Scientist: The target is TATA-box-binding protein, with this sequence: MVKVVNIVTSGSLGTELDLENVYRDVGAIGEYDPNKYPAVYFRFKEDAPLVTLYRTGKYIVTGADSKEEAYSIRDRFLGLLAEQGMIAEQDDEWFRIQNLVCTAELGESLNLNALAIGLGLEMTEYEPEQFPGLTYRPTGTDSVVLLFASGRVVITGSPDLDTAEETFAALQEEVTDLLAID

The starting design is a 64-residue minibinder: MRLVKVQGRIALIEVAPGQVNPVPLLPEEAEALREIARRIEAGDPQADWDFHLYFDEVIIPRPR

In silico complex, binder last:
Amino acid sequence: MVKVVNIVTSGSLGTELDLENVYRDVGAIGEYDPNKYPAVYFRFKEDAPLVTLYRTGKYIVTGADSKEEAYSIRDRFLGLLAEQGMIAEQDDEWFRIQNLVCTAELGESLNLNALAIGLGLEMTEYEPEQFPGLTYRPTGTDSVVLLFASGRVVITGSPDLDTAEETFAALQEEVTDLLAID
Amino acid sequence: MRLVKVQGRIALIEVAPGQVNPVPLLPEEAEALREIARRIEAGDPQADWDFHLYFDEVIIPRPR
């Protein structure tokens, strides 16, 4: 049905940090150039989600493909900093999902030109020479839908999985109604 | 992270090798990222950092 394929999360340590000290302690897994960007980037391993840590104690985890993975990275990150004495042990009550990317299937091939008209030209963008997907921005939600001729759907901009599922259910009903007319 | 393309009001961002994520943008955000994309194509060495700053400081924190 709807499947989560990427999660962006963020949190706050509640304290400022000396990024030079953080970079020293993360060493080879980190990247820090304060002349270019005021954050330390690092991964626990080459293919792991990316952690971005700011001087203010704000941090962002990107590239996780499940909520469990994102929270696991948070726990490991908080543990690392606490072990180094940079923060007290904490769970970070501020850590939350900021963006989800989900996929789903409508189960049939789509005529994207017809759907752009049927869903509403004011809510859609379709320029196949530049991008193969139809962009659909339904009213009443921050979710954005990308539809492809194969029937594959990408849903982005949702704050949580429930919102993405509601967006897909509404889309599925709309497309079914439009195809029944044709 | 790497900015791959701005299409309309969608940024295509590679968040890990082979993982390109569409991120919806406000009109002003799309305008800013198109300029950064042009600078990246022109070989501006600062543009990749400006992308990271803009994405991490402006796009991620905005209210949903």
């Amino acid at each position: 049905m709807v499947k989560v394929v990427n999660i962006v999360t963020s949190g706050s340590l509640g304290t400022e940090l000396d990024l030079e000290n953080v970079y020293r302690d993360v060493g080879a897994i980190g990247e820090y150039d304060p002349n270019k960007y005021p954050a330390v980037y690092f991964r626990f391993k080459e293919d792991a989600p990316l952690v971005t840590l700011y001087r203010t104690g704000k941090y962002i985890v990107t590239g996780a493909d499940s909520k469990e993975e994102a929270y696991s990275i948070r726990d490991r990150f908080l543990g690392l900093l606490a072990e180094q004495g940079m923060i007290a042990e904490q769970d970070d009550e501020w850590f939350r999902i900021q963006n989800l990317v989900c996929t789903a299937e409508l189960g049939e091939s789509l005529n994207l030109n017809a759907l752009a008209i049927g869903l509403g030209l004011e809510m859609t963008e379709y320029e196949p020479e530049q991008f193969p997907g139809l962009t659909y921005r339904p009213t009443g939600t921050d979710s954005v839908v990308l539809l492809f001729a194969s029937g594959r759907v990408v849903i982005t901009g949702s704050p949580d999985l429930d919102t993405a599922e509601e967006t897909f259910a509404a889309l599925q009903e709309e497309v079914t109604d439009l195809l029944a007319i044709d | 992270m790497r900015l791959v393309k701005v299409q309309g009001r969608i940024a295509l961002i590679e968040v890990a090798p082979g993982q390109v994520n569409p991120v919806p943008l406000l009109p002003e955000e799309a305008e800013a990222l198109r300029e950064i994309a042009r600078r990246i194509e022109a070989g501006d060495p600062q543009a990749d950092w400006d992308f990271h700053l803009y994405f991490d400081e402006v796009i991620i924190p905005r209210p949903r």

How does it sit on the target?

Colleague: The structures and binding outcomes here are all predictions, with no measurements behind them. The binder's first two strands lie near target Gln130, Phe131 and Val144, and its third crosses target Asn6, Val101 and Thr156. Its second helix meets target Tyr37, Pro38 and Tyr54, and in the following loop, binder Ile60 rests against the target's own Ile60.

Scientist: What does Ile10 to Val do in the binder's second strand?

Colleague: Predicted binding is about the same. Isoleucine rests on target Val144, while the shorter valine only grazes it, Thr135 and Arg137, so that contact seems to count for little. The start remains the running best.

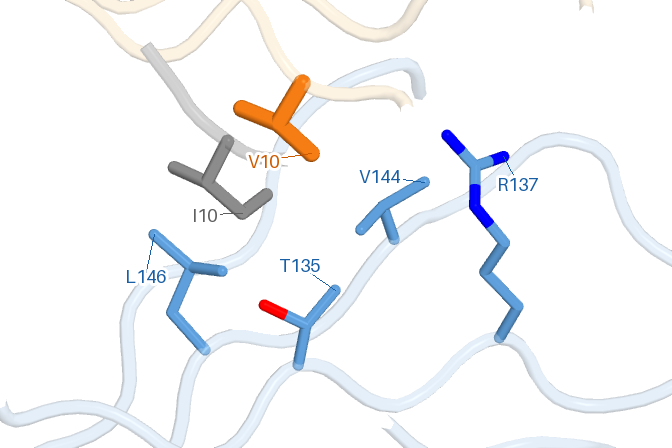
Binder Ile10 to Val, with the old side chain gray, the new one orange, and target Thr135, Arg137, Val144 and Leu146 blue. Throughout, dashed lines are the polar contacts of just the one model drawn; the text counts only contacts that most of the models share.

Scientist: And Gln19 to Leu, in the third strand?

Colleague: The modelled interaction hardly changes. Glutamine skims target Gly63, and leucine settles against target Asn6 without evident benefit, so Gln19 stays.

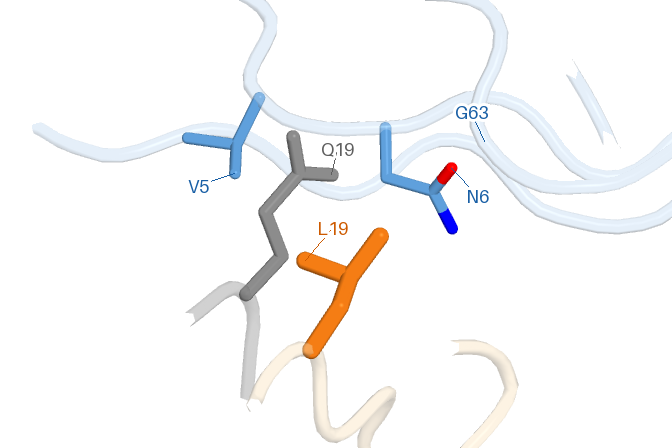
Binder Gln19 to Leu, beside target Val5, Asn6 and Gly63.

Scientist: What about Leu12 to Phe, in the second strand?

Colleague: That is expected to help, and it becomes the running best. Both side chains meet target Phe131, but a second aromatic ring may fit it better. Binder Met1 also reaches target Thr62, and binder Asn21 gains a hydrogen bond to target Asn99.

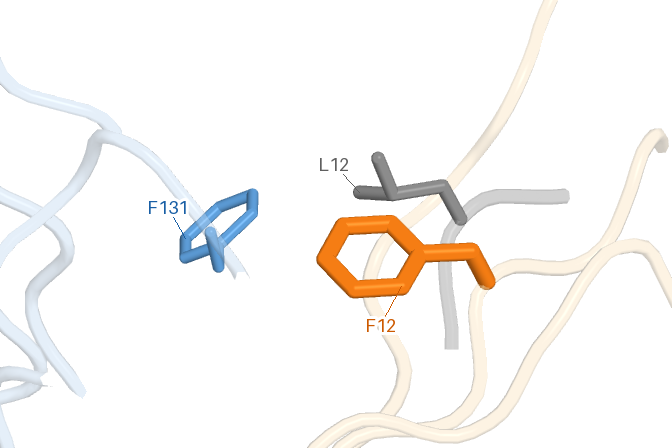
Binder Leu12 to Phe, beside target Phe131.

Scientist: Suppose the strands take Gln7 to His, Val15 to Gly and Pro22 to Asn together.

Colleague: That design is predicted to bind far worse and is dropped. His7 loses target Gln130, Gly15 has no side chain to cover target Val8 and Thr62, and Asn22 gives up target Val101 and Leu146. The whole binder also shifts, and no single substitution can be blamed.

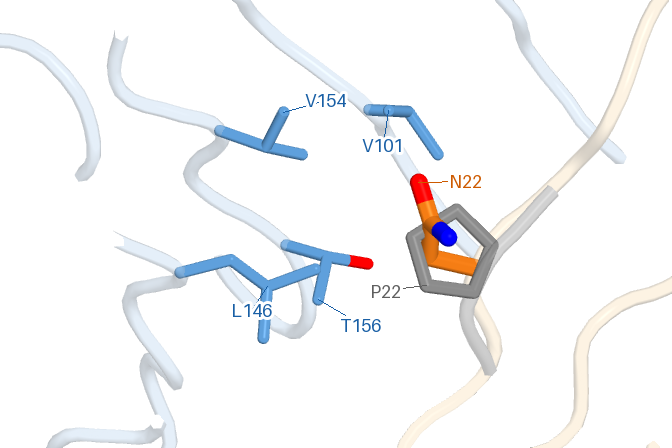
Binder Pro22 to Asn, with target Val101, Leu146, Val154 and Thr156.

Scientist: How about Trp49 to Glu and Asp56 to His in the second helix, with Pro61 to Ala just beyond?

Colleague: The modelled interaction gets weaker, so none is kept. Trp49 spreads over target Pro34, Lys36, Tyr37 and Pro38, whereas glutamate reaches only Pro38. His56 lacks aspartate's hydrogen bonds to target Thr56 and Lys58, and position 61 makes little contact either way. Either helix substitution could be responsible.

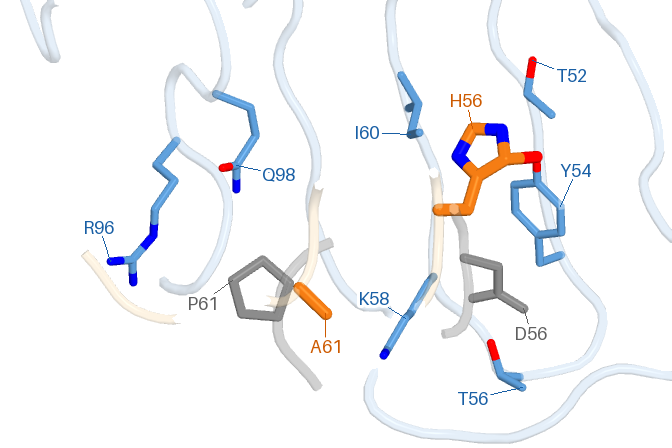
Binder Asp56 to His and Pro61 to Ala, near target Tyr54, Thr56, Lys58 and Arg96.

Scientist: And Pro24 to Val in the third strand, with Ile60 to Val and Arg62 to Leu in the tail?

Colleague: Together they are expected to hurt badly, and the running best stands. Val24 loses target Thr156 and Gly157, and Val60 loses target Ser10, Tyr54 and Trp94. Leu62 finds target Asn99, apparently too little to offset two thinned patches.

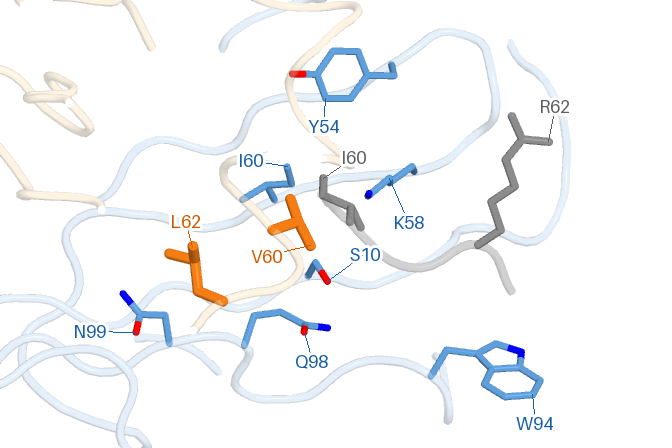
Binder Ile60 to Val and Arg62 to Leu, near target Ser10, Tyr54, Trp94 and Asn99.

Scientist: What does Val15 to Tyr do in the second strand?

Colleague: This design is predicted to bind better and becomes the running best. Tyrosine meets the same target residues, Val8 and Thr62, although a backbone hydrogen bond to Thr62 goes. Its ring may cover them more fully, and binder Pro22 gains a backbone hydrogen bond to target Asn99.

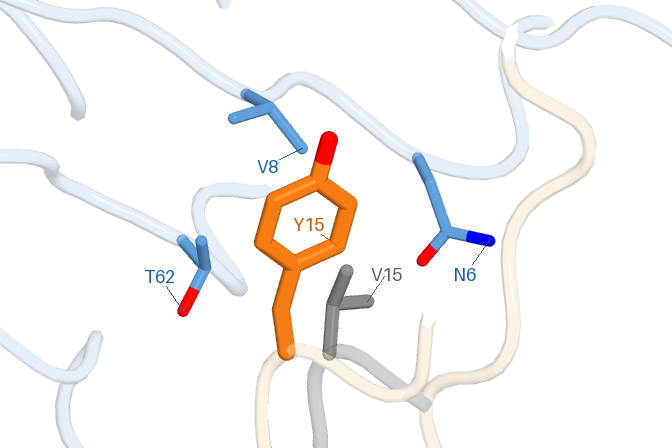
Binder Val15 to Tyr, with target Asn6, Val8 and Thr62.

Scientist: And Asp56 to Tyr, in the second helix?

Colleague: The modelled interaction gets much weaker, so aspartate stays. Tyrosine still lies against target Tyr54 and Thr56, but forfeits the hydrogen bond to Thr56 and a salt bridge with target Lys58. Binder Ile60 also loses target Tyr54 and Trp94. This suggests that the site prefers a carboxylate.

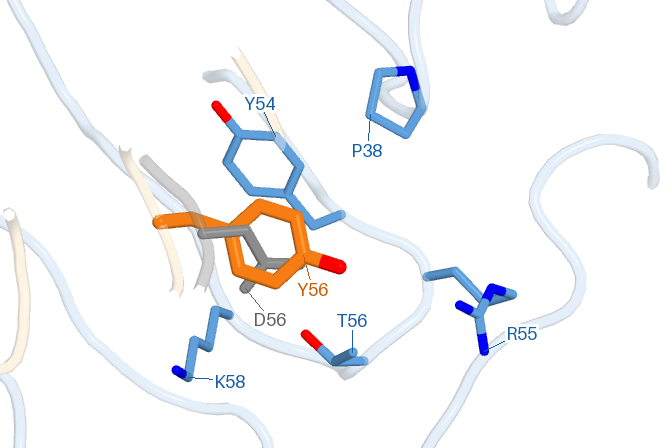
Binder Asp56 to Tyr, beside target Tyr54, Thr56 and Lys58.

Scientist: What about Ile60 to Leu in the binder's tail?

Colleague: It is expected to make little difference and isn't carried forward. Leucine keeps target Tyr54, Lys58 and Ile60, trading target Trp94 and a backbone hydrogen bond to Arg96 for contact with Gln98. Similar hydrophobic bulk seems to suffice.

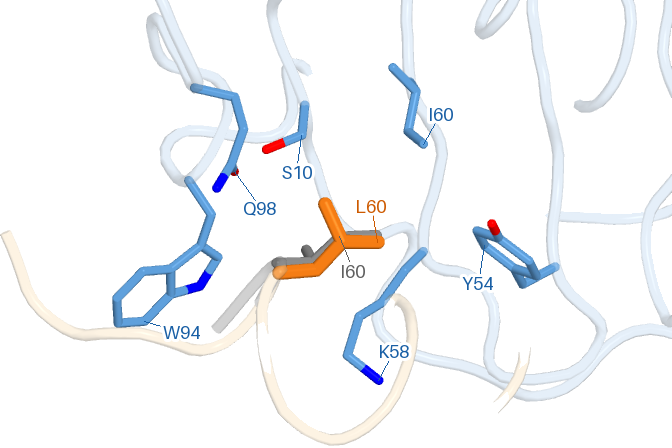
Binder Ile60 to Leu, among target Tyr54, Lys58, Ile60, Trp94 and Gln98.

Scientist: Suppose Val23 to Phe in the third strand comes with Phe55 to Tyr and Asp56 to Glu in the second helix.

Colleague: The modelled interaction gets stronger, and all three enter the running best. Phe23 lies against target Gln98 and Asn99, where valine made only glancing contact. Tyr55 keeps phenylalanine's contact with target Ile60. Glu56 preserves the hydrogen bond to target Thr56 and the salt bridge with Lys58, and now nestles against that lysine too. The credit can't be divided.

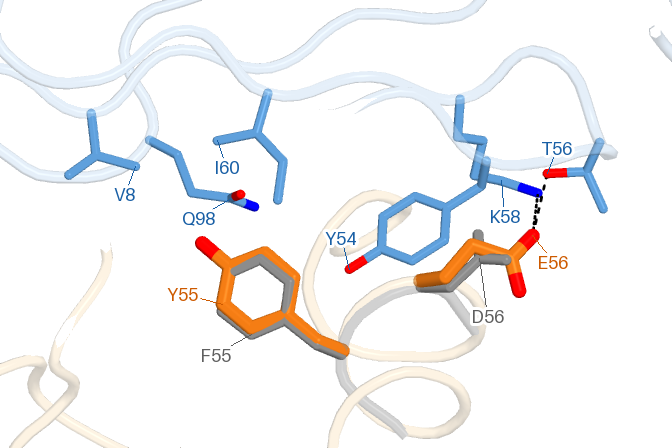
Binder Asp56 to Glu and Phe55 to Tyr, with target Tyr54, Thr56, Lys58 and Ile60.

Scientist: And His52 to Glu, in the same helix?

Colleague: Predicted binding holds level, and His52 stays. Glutamate loses target Tyr37 but still hydrogen-bonds to target Tyr41 and Tyr54, so those bonds may matter more than the ring.

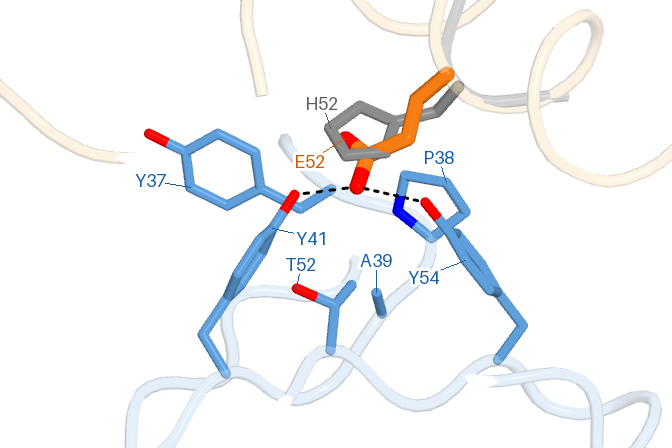
Binder His52 to Glu, near target Tyr37, Pro38, Tyr41 and Tyr54.

Scientist: How about Gly8 to Asn in a loop, with Asn21 to Tyr and Pro22 to Gln in the third strand?

Colleague: The design is predicted to bind about as well, leaving the running best unchanged. Asn8 adds hydrogen bonds to target Thr135 and Arg137, and Tyr21 exchanges target Asn6 and Val101 for Val8 and Thr62. Gln22 loses target Val101 and Leu146 but keeps the backbone bonds to Asn99 and Thr156. Gains and losses may cancel.

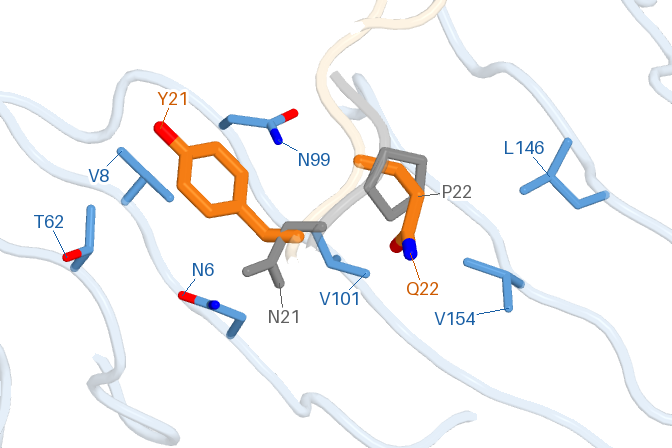
Binder Pro22 to Gln and Asn21 to Tyr, with target Asn6, Val8, Thr62, Val101 and Leu146.

Scientist: What does Arg64 to Val do at the binder's tip?

Colleague: The modelled interaction is much the same, so Arg64 remains. Valine still touches target Arg96 and loses a hydrogen bond to the backbone of target Trp94. Removing a positive charge beside Arg96 may compensate.

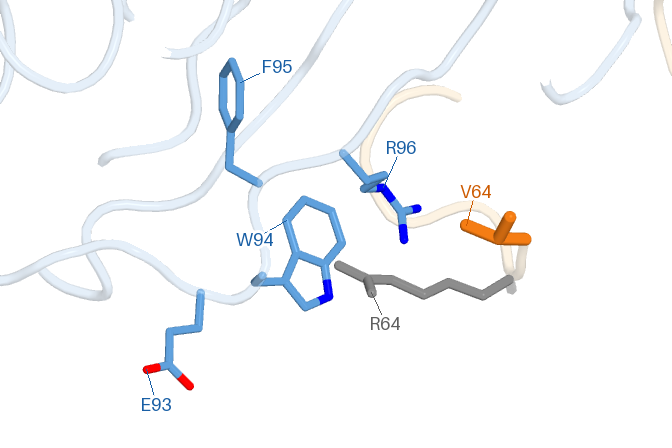
Binder Arg64 to Val, beside target Trp94 and Arg96.

Scientist: And Met1 to Leu and Gly8 to Lys in loops, with Ile59 to Thr in the second helix?

Colleague: That combination is expected to hurt greatly and is set aside. Leu1 loses a backbone hydrogen bond to target Tyr41 and only brushes target Ile60. Lys8 gains a salt bridge with target Glu127, and Thr59 keeps the backbone bond to target Gln98. Hydrogen bonds to target Gln130 and Arg96 disappear elsewhere, so the cost may be spread out.

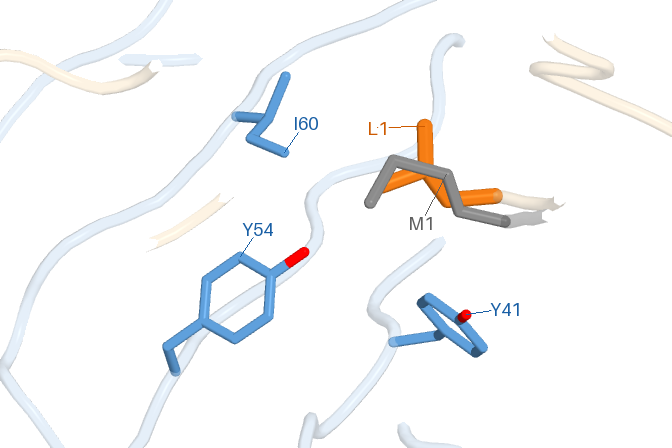
Binder Met1 to Leu, near target Tyr41, Tyr54 and Ile60.

Scientist: What about Tyr55 to Thr, in that helix?

Colleague: No real change in binding is predicted, and Tyr55 stays. Threonine scarcely reaches target Ile60, where the ring rested. Binder Tyr15 meanwhile leaves target Val8 for Asn6, Arg43 and Gly63, which may make up the difference.

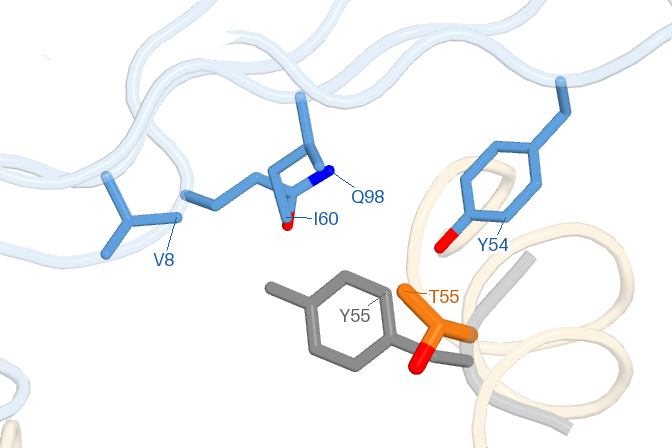
Binder Tyr55 to Thr, with target Val8, Tyr54, Ile60 and Gln98.

Scientist: Suppose the binder's loops take Gly8 to Tyr, Ile60 to Leu and Arg62 to Trp.

Colleague: The modelled interaction gets far weaker, and none is kept. Tyr8 gains a hydrogen bond to target Glu127, but Leu60 loses target Ser10 and Trp94. Trp62 lies on target Lys58, and both tail positions lose their backbone bonds to target Arg96. Leu60 alone was tolerated in an earlier design, which points to the other substitutions or the combination.

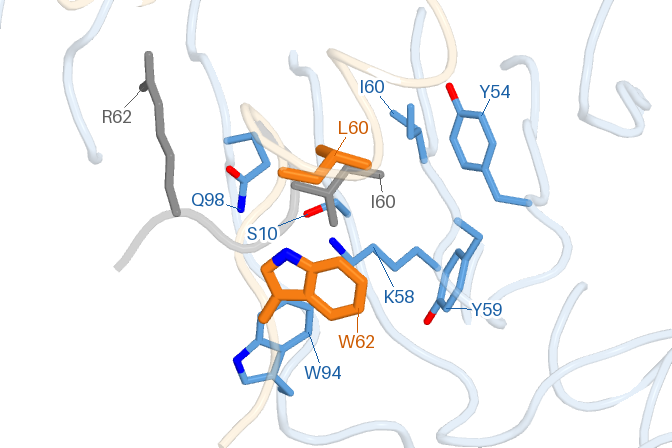
Binder Ile60 to Leu and Arg62 to Trp, near target Ser10, Lys58, Ile60 and Trp94.

Scientist: And Tyr15 to Thr, Pro22 to Tyr and Pro24 to Asn, in the strands?

Colleague: This design is predicted to bind much worse, so the running best holds. Thr15 loses target Val8, and Asn24 trades target Thr156 and Gly157 for a hydrogen bond to Arg137. Tyr22 keeps proline's contacts and adds target Val154. Reduced packing at 15 and 24, or losing two rigid prolines, could explain it.

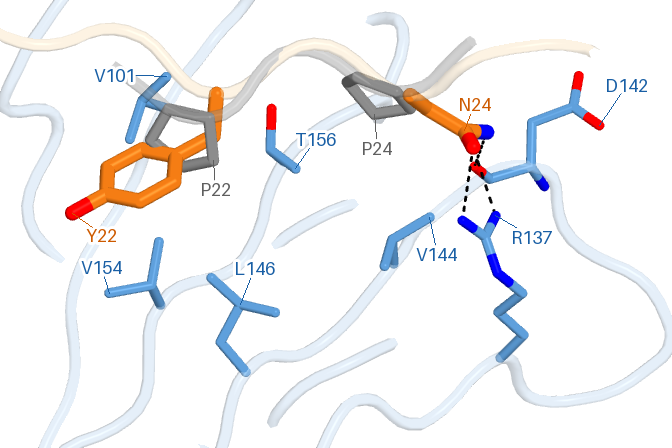
Binder Pro22 to Tyr and Pro24 to Asn, with target Arg137, Val144, Val154 and Thr156.

Scientist: What does Gln7 to Lys do in the first strand?

Colleague: It is expected to hurt, so Gln7 stays. Glutamine hydrogen-bonds to target Gln130 and leans on Phe131, while lysine merely grazes Gln130. Binder Lys5 also loses its bond to that residue's backbone. A neutral amide seems to suit this spot.

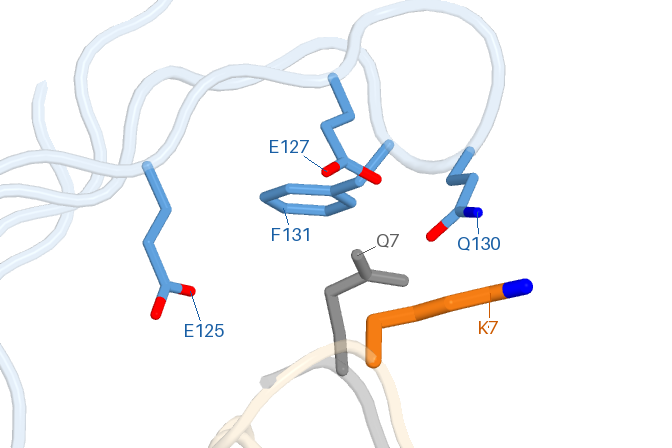
Binder Gln7 to Lys, near target Glu125, Glu127, Gln130 and Phe131.

Scientist: Which design comes out best overall?

Colleague: The one carrying Leu12 to Phe, Val15 to Tyr, Val23 to Phe, Phe55 to Tyr and Asp56 to Glu, which is predicted to bind far better than the start: MRLVKVQGRIAFIEYAPGQVNPFPLLPEEAEALREIARRIEAGDPQADWDFHLYYEEVIIPRPR

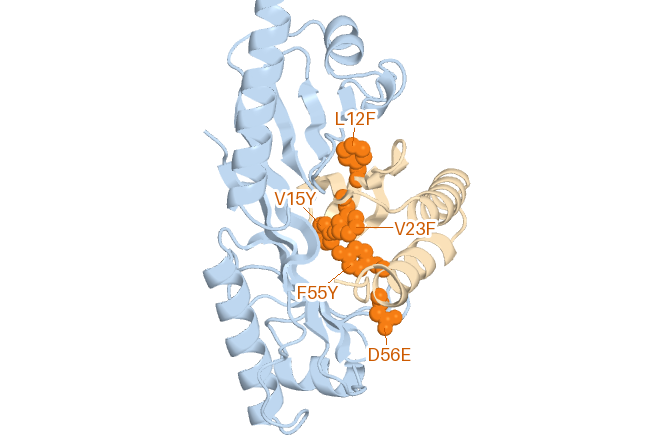
The whole complex, with the target pale blue, the binder pale orange and side chains that differ from the start as orange spheres.

Scientist: So what does this target want from a binder?

Colleague: The predictions favor aromatic rings at binder position 12, against target Phe131, and at 15, over target Val8 and Thr62. They favor an acidic residue at 56 for target Thr56 and Lys58, and glutamine at 7 for target Gln130. Single substitutions support each of these.

Less certainly, because the evidence comes from combined changes, they favor binder Phe23, Pro24 and Trp49 for packing, an isoleucine-sized hydrophobic residue at 60, and a tail whose backbone bonds to target Arg96. Binder positions 10, 19, 52, 55 and 64 each tolerate the alternative tried. The predictions argue against losing the carboxylate at 56, putting lysine at 7, or thinning several packed patches at once, even where a new contact appears in return.